# Editing a minibinder against a Chloroflexota nucleotidyltransferase domain

The starting design was a 66-residue, three-helix minibinder set against a nucleotidyltransferase domain-containing protein from a Chloroflexota bacterium. All structures and binding changes here were computed, not measured.

Target sequence, possibly one domain of the protein: MTRLPKLASNERLALNEYLARLRQQFAEKIVHVWLYGSKARGDSGSEADIDLLVVTQADGWEFEKKVNRLAVEIDLAYDVVLSDHLVDIDRFKQMAARHEPLYHSIQREGVDLWTTELQPTT

Starting binder: DFNKEVRKALSKFLKDKDDDPAEKRRRLRRFMRELRNEIRKHFSGKERERLIRKYGRLFAKMLRLI

Computed backbone of the complex, before any changes:
Amino acid sequence: MTRLPKLASNERLALNEYLARLRQQFAEKIVHVWLYGSKARGDSGSEADIDLLVVTQADGWEFEKKVNRLAVEIDLAYDVVLSDHLVDIDRFKQMAARHEPLYHSIQREGVDLWTTELQPTT
Amino acid sequence: DFNKEVRKALSKFLKDKDDDPAEKRRRLRRFMRELRNEIRKHFSGKERERLIRKYGRLFAKMLRLI
Repeated sequence: MTRLPKLASNERLALNEYLARLRQQFAEKIVHVWLYGSKARGDSGSEADIDLLVVTQADGWEFEKKVNRLAVEIDLAYDVVLSDHLVDIDRFKQMAARHEPLYHSIQREGVDLWTTELQPTT
Repeated sequence: DFNKEVRKALSKFLKDKDDDPAEKRRRLRRFMRELRNEIRKHFSGKERERLIRKYGRLFAKMLRLI
């Protein structure tokens, strides 16, 4: 089990709700949800975006629109900014094969929130 | 508090079922301009900059939904 970096209380609640909603509505379409960037490294303040790479088995404008709407709903409810970037599984595999910088960062510092249960705020 | 009232207003906007995308974009842009003016009026320094950046990012995300 990978331990999460320190997050503010509202950020942890936001991620919990985001993941719960994804599991409820899109469970069979989501492969990974990677936390990366300063929140994964633990070197950010509460003002930084929460950087997420959402690896999907589905594509299409309507699916992406639904996930983006969910993200905005979470932003407003919890006073955060989710920077959720959606890529399908084929694009993710290309990122790996091409050794893209984002893929490298995720492998070094990322936390796969889809397979890791978040700790309570206390 | 200021941020809570802004988030309430944006939540109502998000739930608005207006069918005209152009008008919805116009209303959102107007809201964000007015919000930016209110932030400049009531905040200064680093806090002003932080709020403008935060809501600017949220504004961009909301525009993509329309």

On binder helix 1, Arg7 and Leu10 lay against target Leu76, Arg7 paired with target Asp79, and Leu14 met target Arg69, Val72 and Glu73. On helix 3, binder Arg50, Lys54, Arg57 and Lys61 formed salt bridges with target Glu47, Asp79, Asp49 and Asp75, respectively. Binder Leu58, Met62 and Leu65 covered the target helix between Asn68 and Leu76.

## Ser11 to Arg, Lys54 to Met

Predicted affinity fell sharply with Ser11 to Arg and Lys54 to Met. Binder Arg11 gained a hydrogen bond to the backbone of target Leu76, but binder Arg7 lost its own, and binder Leu14 lost contacts too. Met54 traded the salt bridge with target Asp79 for nonpolar contact with target Val81. Either edit could have been responsible.

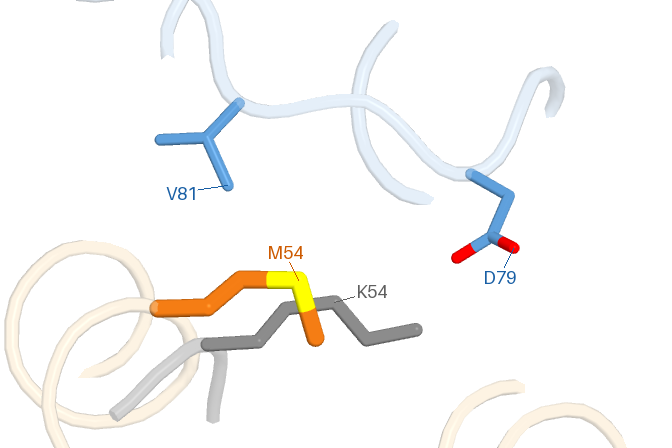
Binder Lys54 to Met near target Asp79 and Val81, with the old side chain gray, the new one orange and target residues blue. The close-ups each come from a single predicted structure, whose polar contacts are dashed; a bond that most other predictions lack is treated as absent in the text.

## Leu10 to Phe, Lys61 to Glu

Binding-wise, the variant with Leu10 to Phe and Lys61 to Glu was predicted to be severely impaired. It could not be placed reliably. Binder Lys61 had touched target Val72, paired with Asp75 and hydrogen-bonded to the Leu82 backbone. Glutamate would probably repel that aspartate, though the bulkier Phe10 might also have crowded target Leu76.

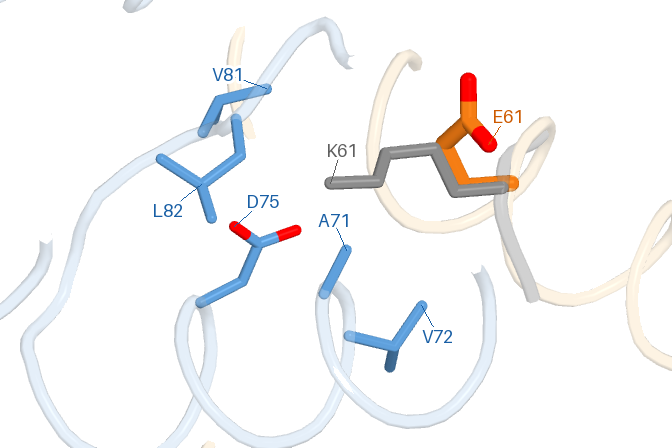
Binder Lys61 to Glu, overlaid on the earlier pose, with target Ala71, Val72, Asp75, Val81 and Leu82.

## Asn3 to Asp, Val6 to Ser, Phe31 to Glu, Ile52 to Leu

Checked in silico, these four edits looked like a major downgrade. None of the original residues had steady target contact, yet no dependable binding mode emerged. Making binder Val6 and Phe31 polar may have weakened the bundle's hydrophobic core.

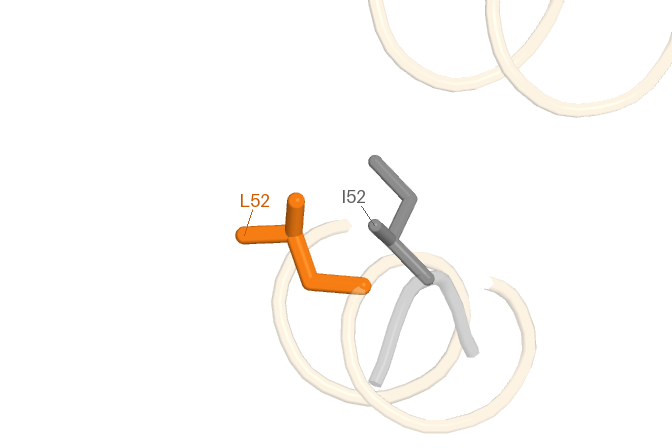
Binder Ile52 to Leu, overlaid on the earlier pose, with no target residue close enough to draw.

## Glu49 to Arg, Arg53 to His

With Glu49 to Arg and Arg53 to His, the binder was predicted to outperform the start, and it became the current lead. On helix 3, His53 made a new hydrogen bond to target Asp49, while binder Arg49 found no steady partner. Binder Lys54 and Arg57 also settled against target Val81. The new bond may have helped, as may removing a negative charge near an acidic surface, but the edits were not separated.

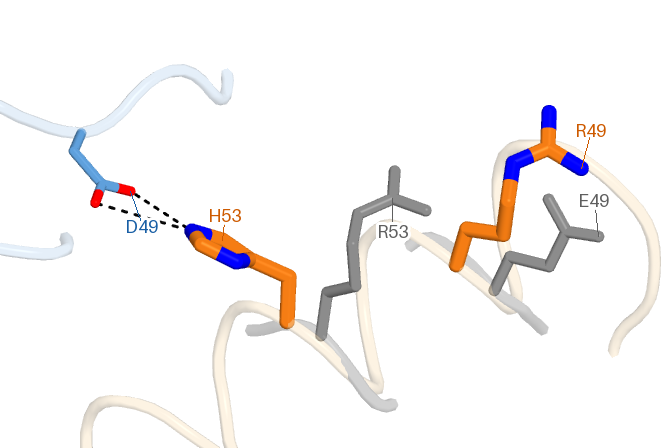
Binder Arg53 to His and Glu49 to Arg, with target Asp49.

## Asn3 to Ser, Ser44 to Lys, Leu58 to Ile, Leu65 to Phe

Predicted affinity went up with these four edits, and all were carried into the current lead. Binder Phe65 kept leucine's contacts with target Asn68, Arg69 and Val72 and also reached target Lys65. Ile58 still rested on target Asp75 and Leu76, Ser3 grazed target Asp79, and Lys44, in a loop, had no steady contact. The ring's wider coverage of the target helix was a plausible, though not isolated, source of the gain.

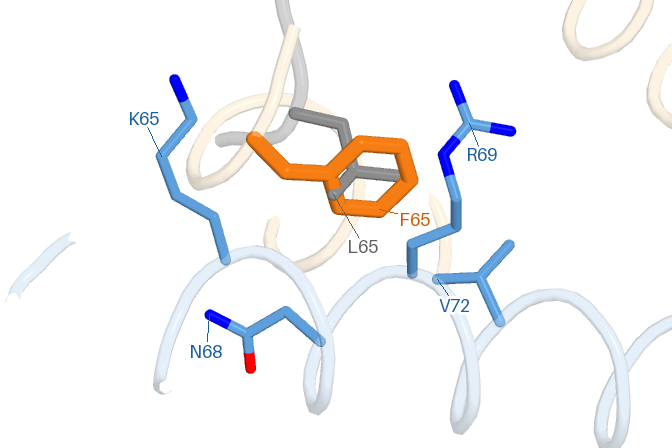
Binder Leu65 to Phe, with target Lys65, Asn68, Arg69 and Val72.

## Lys54 to Met, Phe65 to Leu

Modelled binding was badly impaired by Lys54 to Met with Phe65 to Leu. Binder Met54 still touched target Asp79 and Val81 but had no charge for the salt bridge. Binder Leu65 exchanged packing against target Lys65 for a backbone hydrogen bond. Both losses probably mattered, and extra contacts from binder Leu14 did not make up for them.

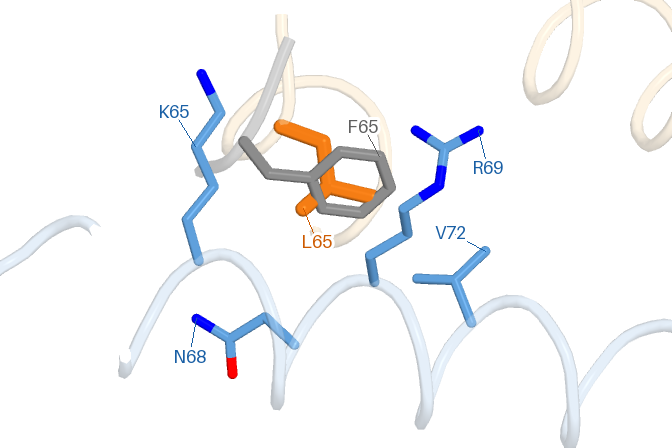
Binder Phe65 to Leu, with target Lys65, Asn68, Arg69 and Val72.

## Asn37 to Arg, Lys54 to Met

In silico, Asn37 to Arg with Lys54 to Met looked like a large downgrade. Binder position 37, on helix 2, had no steady contact before or after. Met54 kept target Val81 but lost target Asp79, which suggested that nonpolar contact could not replace the charge pair.

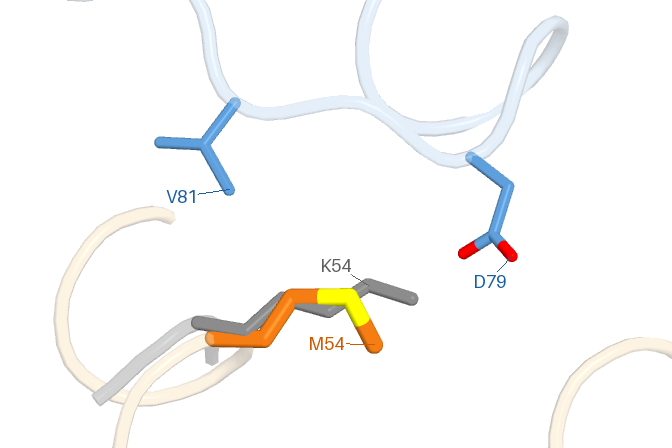
Binder Lys54 to Met, with target Asp79 and Val81.

## His53 to Asn, Lys61 to Leu, Arg64 to Asn, Phe65 to Arg

This four-edit variant was predicted to underperform the current lead by a wide margin. Its placement was uncertain, leaving only the old contacts as a guide. Binder Leu61 could not reproduce lysine's bonds to target Asp75 and Leu82, and Arg65 would bring positive charge toward target Lys65 and Arg69. The other edits put contacts with target Asp49 and Asn68 at risk.

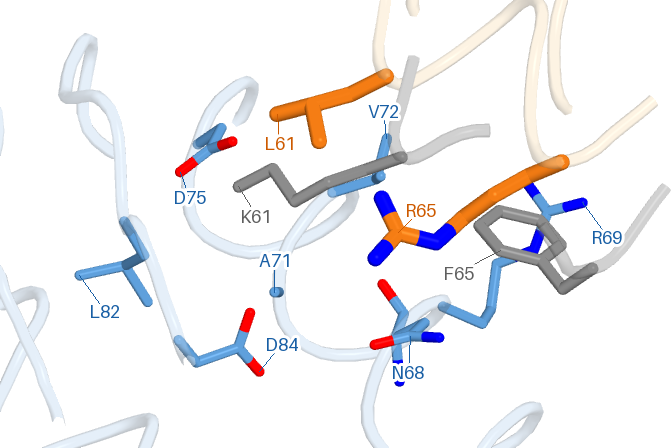
Binder Phe65 to Arg and Lys61 to Leu, with target Asn68, Arg69, Ala71, Val72, Asp75, Leu82 and Asp84.

## Asp18 to Glu, His42 to Glu

Predicted affinity stayed about the same with Asp18 to Glu and His42 to Glu, and neither was kept. These binder positions, in a loop and on helix 2, made no lasting target contact in either form, which probably explained the tolerance.

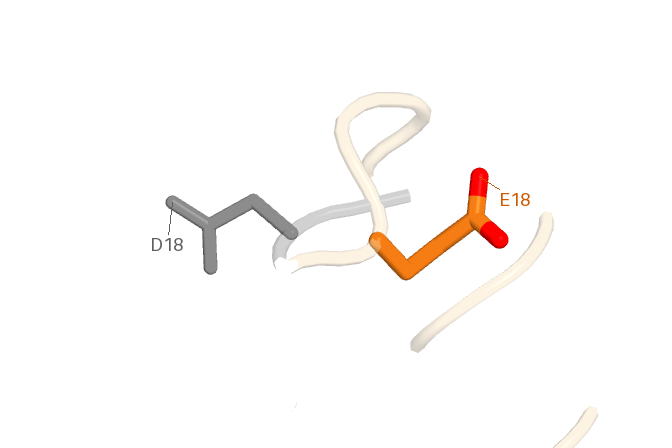
Binder Asp18 to Glu, with no target residue close enough to draw.

## Arg50 to Phe, Arg57 to Leu, Lys61 to Asp, Phe65 to Tyr

Binding-wise, these four helix 3 edits left the variant heavily impaired in the prediction. No trustworthy complex emerged. Binder Arg50, Arg57 and Lys61 had paired with target Glu47, Asp49 and Asp75, so neutralizing the arginines and reversing the lysine's charge probably undid the electrostatic match. The share due to Tyr65 could not be separated.

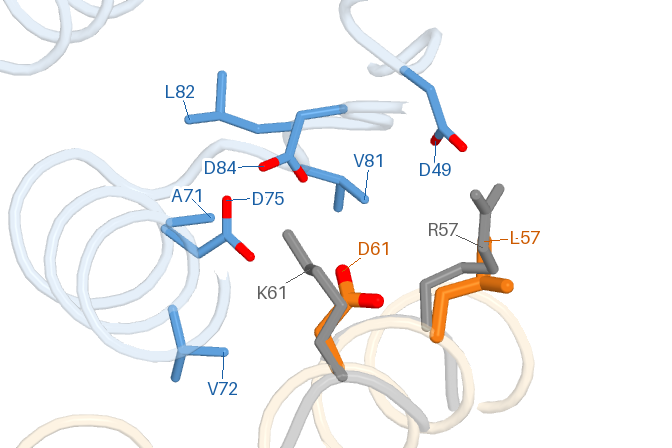
Binder Lys61 to Asp and Arg57 to Leu, overlaid on the earlier pose, with target Asp49, Ala71, Val72, Asp75, Val81, Leu82 and Asp84.

## Arg7 to Gln, Met62 to Ala

Checked computationally, Arg7 to Gln with Met62 to Ala looked like a steep downgrade. Binder Gln7 still leaned on target Leu76 but lost the hydrogen bond to its backbone and the salt bridge with target Asp79. Ala62 scarcely reached target Val72, which methionine had covered. Either the polar or the hydrophobic loss could have dominated.

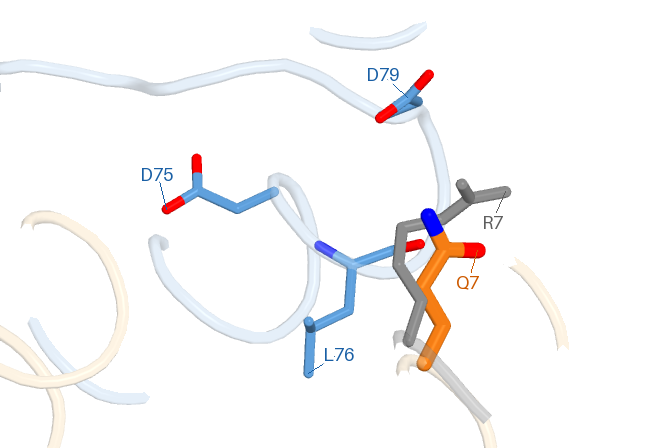
Binder Arg7 to Gln, with target Asp75, Leu76 and Asp79.

## Arg50 to Tyr, Lys61 to Glu

With Arg50 to Tyr and Lys61 to Glu, predicted binding fell far short of the current lead. The variant had no reliable docking position. Tyrosine could not keep the salt bridge with target Glu47, and binder Glu61 would face target Asp75, again suggesting that an acid suited this position poorly.

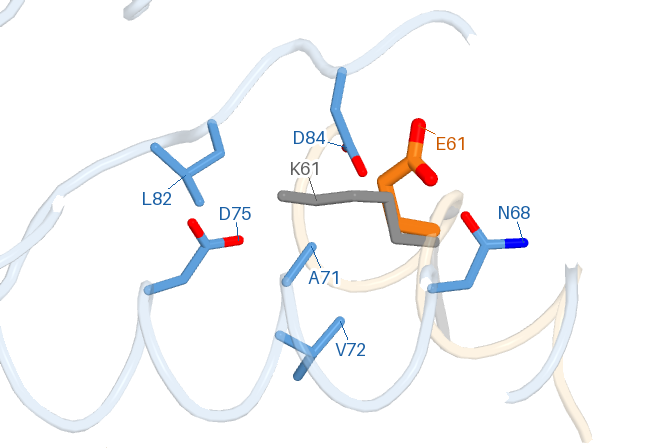
Binder Lys61 to Glu, overlaid on the earlier pose, with target Asn68, Ala71, Val72, Asp75, Leu82 and Asp84.

## Ser3 to Arg, Phe65 to Tyr

Predicted affinity dropped steeply with Ser3 to Arg and Phe65 to Tyr. Binder Arg3 paired with target Asp79, but binder Arg7 lost that partner, so the salt bridge had only moved. Tyr65 touched target Trp61, Lys65 and Asn68 while leaving target Arg69 and Val72. Its hydroxyl may have favored a ring position that covered the helix less well.

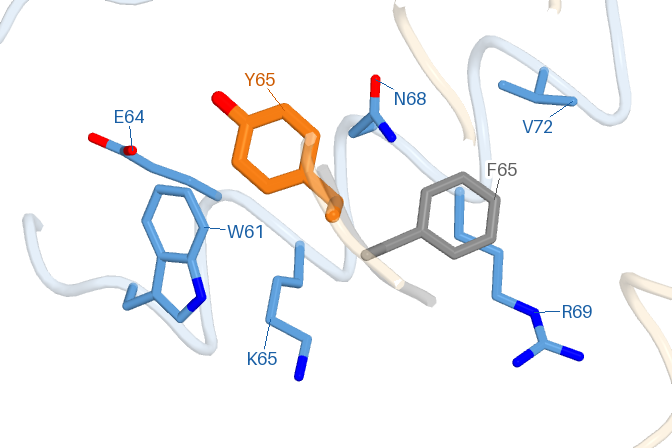
Binder Phe65 to Tyr, with target Trp61, Glu64, Lys65, Asn68, Arg69 and Val72.

## Ser3 to Tyr, Lys54 to Arg

Computed binding was impaired by Ser3 to Tyr with Lys54 to Arg. Binder Arg54 kept the salt bridge and added hydrogen bonds to the backbone of target Asp79 and Val80, while Tyr3 made no steady contact. Binder Arg7 no longer packed against target Asp79, perhaps through crowding, but the contacts did not clearly explain the decline.

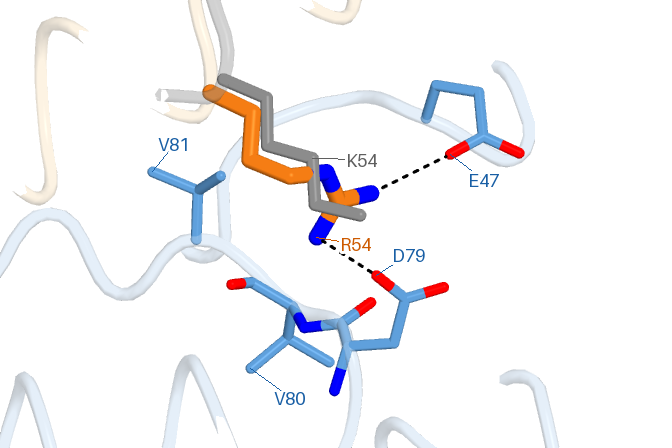
Binder Lys54 to Arg, with target Glu47, Asp79, Val80 and Val81.

## Phe2 to Tyr, Phe65 to Leu

In silico, Phe2 to Tyr with Phe65 to Leu looked like a downgrade. Binder position 2 stayed out of the interface, and Leu65 again swapped packing against target Lys65 for a backbone hydrogen bond. This fitted a preference for phenylalanine's broader surface, although an effect of Tyr2 on the fold remained possible.

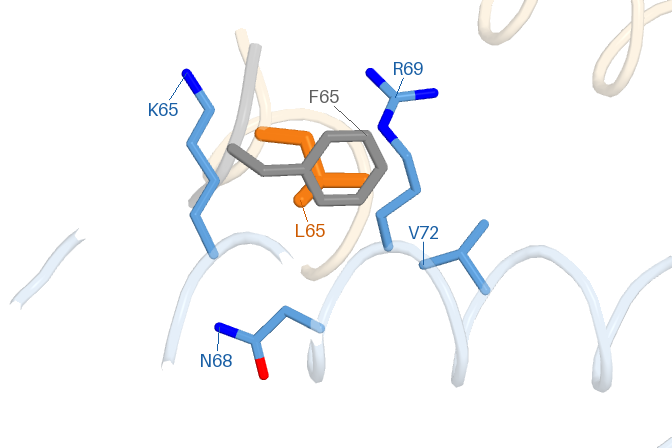
Binder Phe65 to Leu, with target Lys65, Asn68, Arg69 and Val72.

## Arg64 to Ala, Phe65 to Asn

The variant with Arg64 to Ala and Phe65 to Asn was predicted to underperform the current lead. Binder Ala64 only brushed target Asn68, where arginine had rested. Asn65 hydrogen-bonded to the backbone of target Lys65 and still touched target Arg69, but gave up target Asn68 and Val72. The new bond and added contacts from binder Leu14 apparently did not repay the lost coverage.

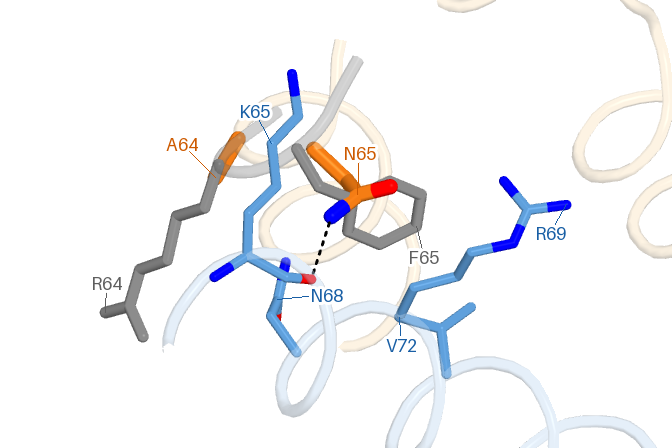
Binder Phe65 to Asn and Arg64 to Ala, with target Lys65, Asn68, Arg69 and Val72.

## Arg36 to Glu, Lys41 to Arg

Predicted affinity was essentially unchanged by Arg36 to Glu and Lys41 to Arg, so the current lead stood. Neither helix 2 position engaged the target, which was probably why even a charge reversal made little difference.

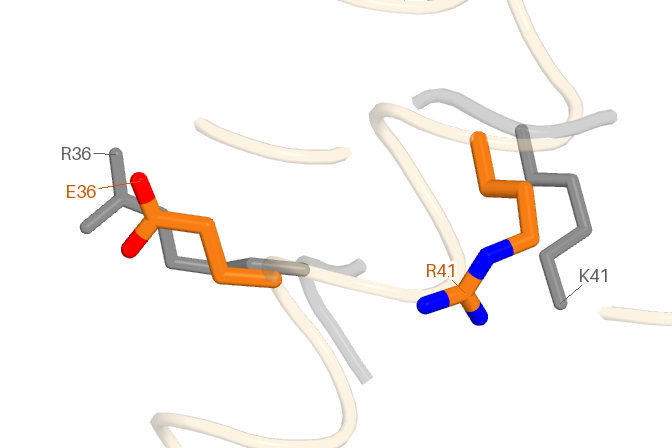
Binder Arg36 to Glu and Lys41 to Arg, with no target residue close enough to draw.

## The resulting design and what this target wants

The best design carried Asn3 to Ser, Ser44 to Lys, Glu49 to Arg, Arg53 to His, Leu58 to Ile and Leu65 to Phe. Its predicted binding was far better than the start's and its interface was modelled with confidence, although binder Lys24 sat near the like-charged target Arg69.

Final binder: DFSKEVRKALSKFLKDKDDDPAEKRRRLRRFMRELRNEIRKHFKGKERRRLIHKYGRIFAKMLRFI

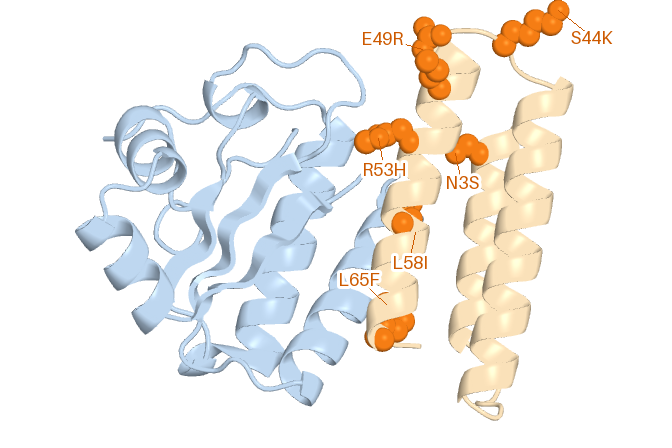
The whole final complex, with the target pale blue, the binder pale orange and side chains that differ from the start as orange spheres.

The predictions favored positive side chains facing the target's acids: binder Arg7 and Lys54 at target Asp79, Lys61 at target Asp75, Arg50 at target Glu47, and Arg57 at target Asp49, supported by a hydrogen bond from binder His53. The case was strongest for Lys54 and Lys61, since every variant that removed either charge fared far worse, though always alongside other edits.

They also favored hydrophobic cover on the target helix, with binder Leu10 and Ile58 on target Leu76, Met62 on target Val72, and Phe65 spanning target Lys65 to Val72. Every variant replacing that phenylalanine did worse, again in combination with other edits.

By these predictions, the things to avoid were acids at binder position 61, neutral residues in place of the salt bridges, smaller side chains over target Val72, and probably polar residues in the core. New contacts near target Leu76 and Asp79 did not pay when binder Arg7 lost its own, so an added bond was best judged together with whatever it displaced.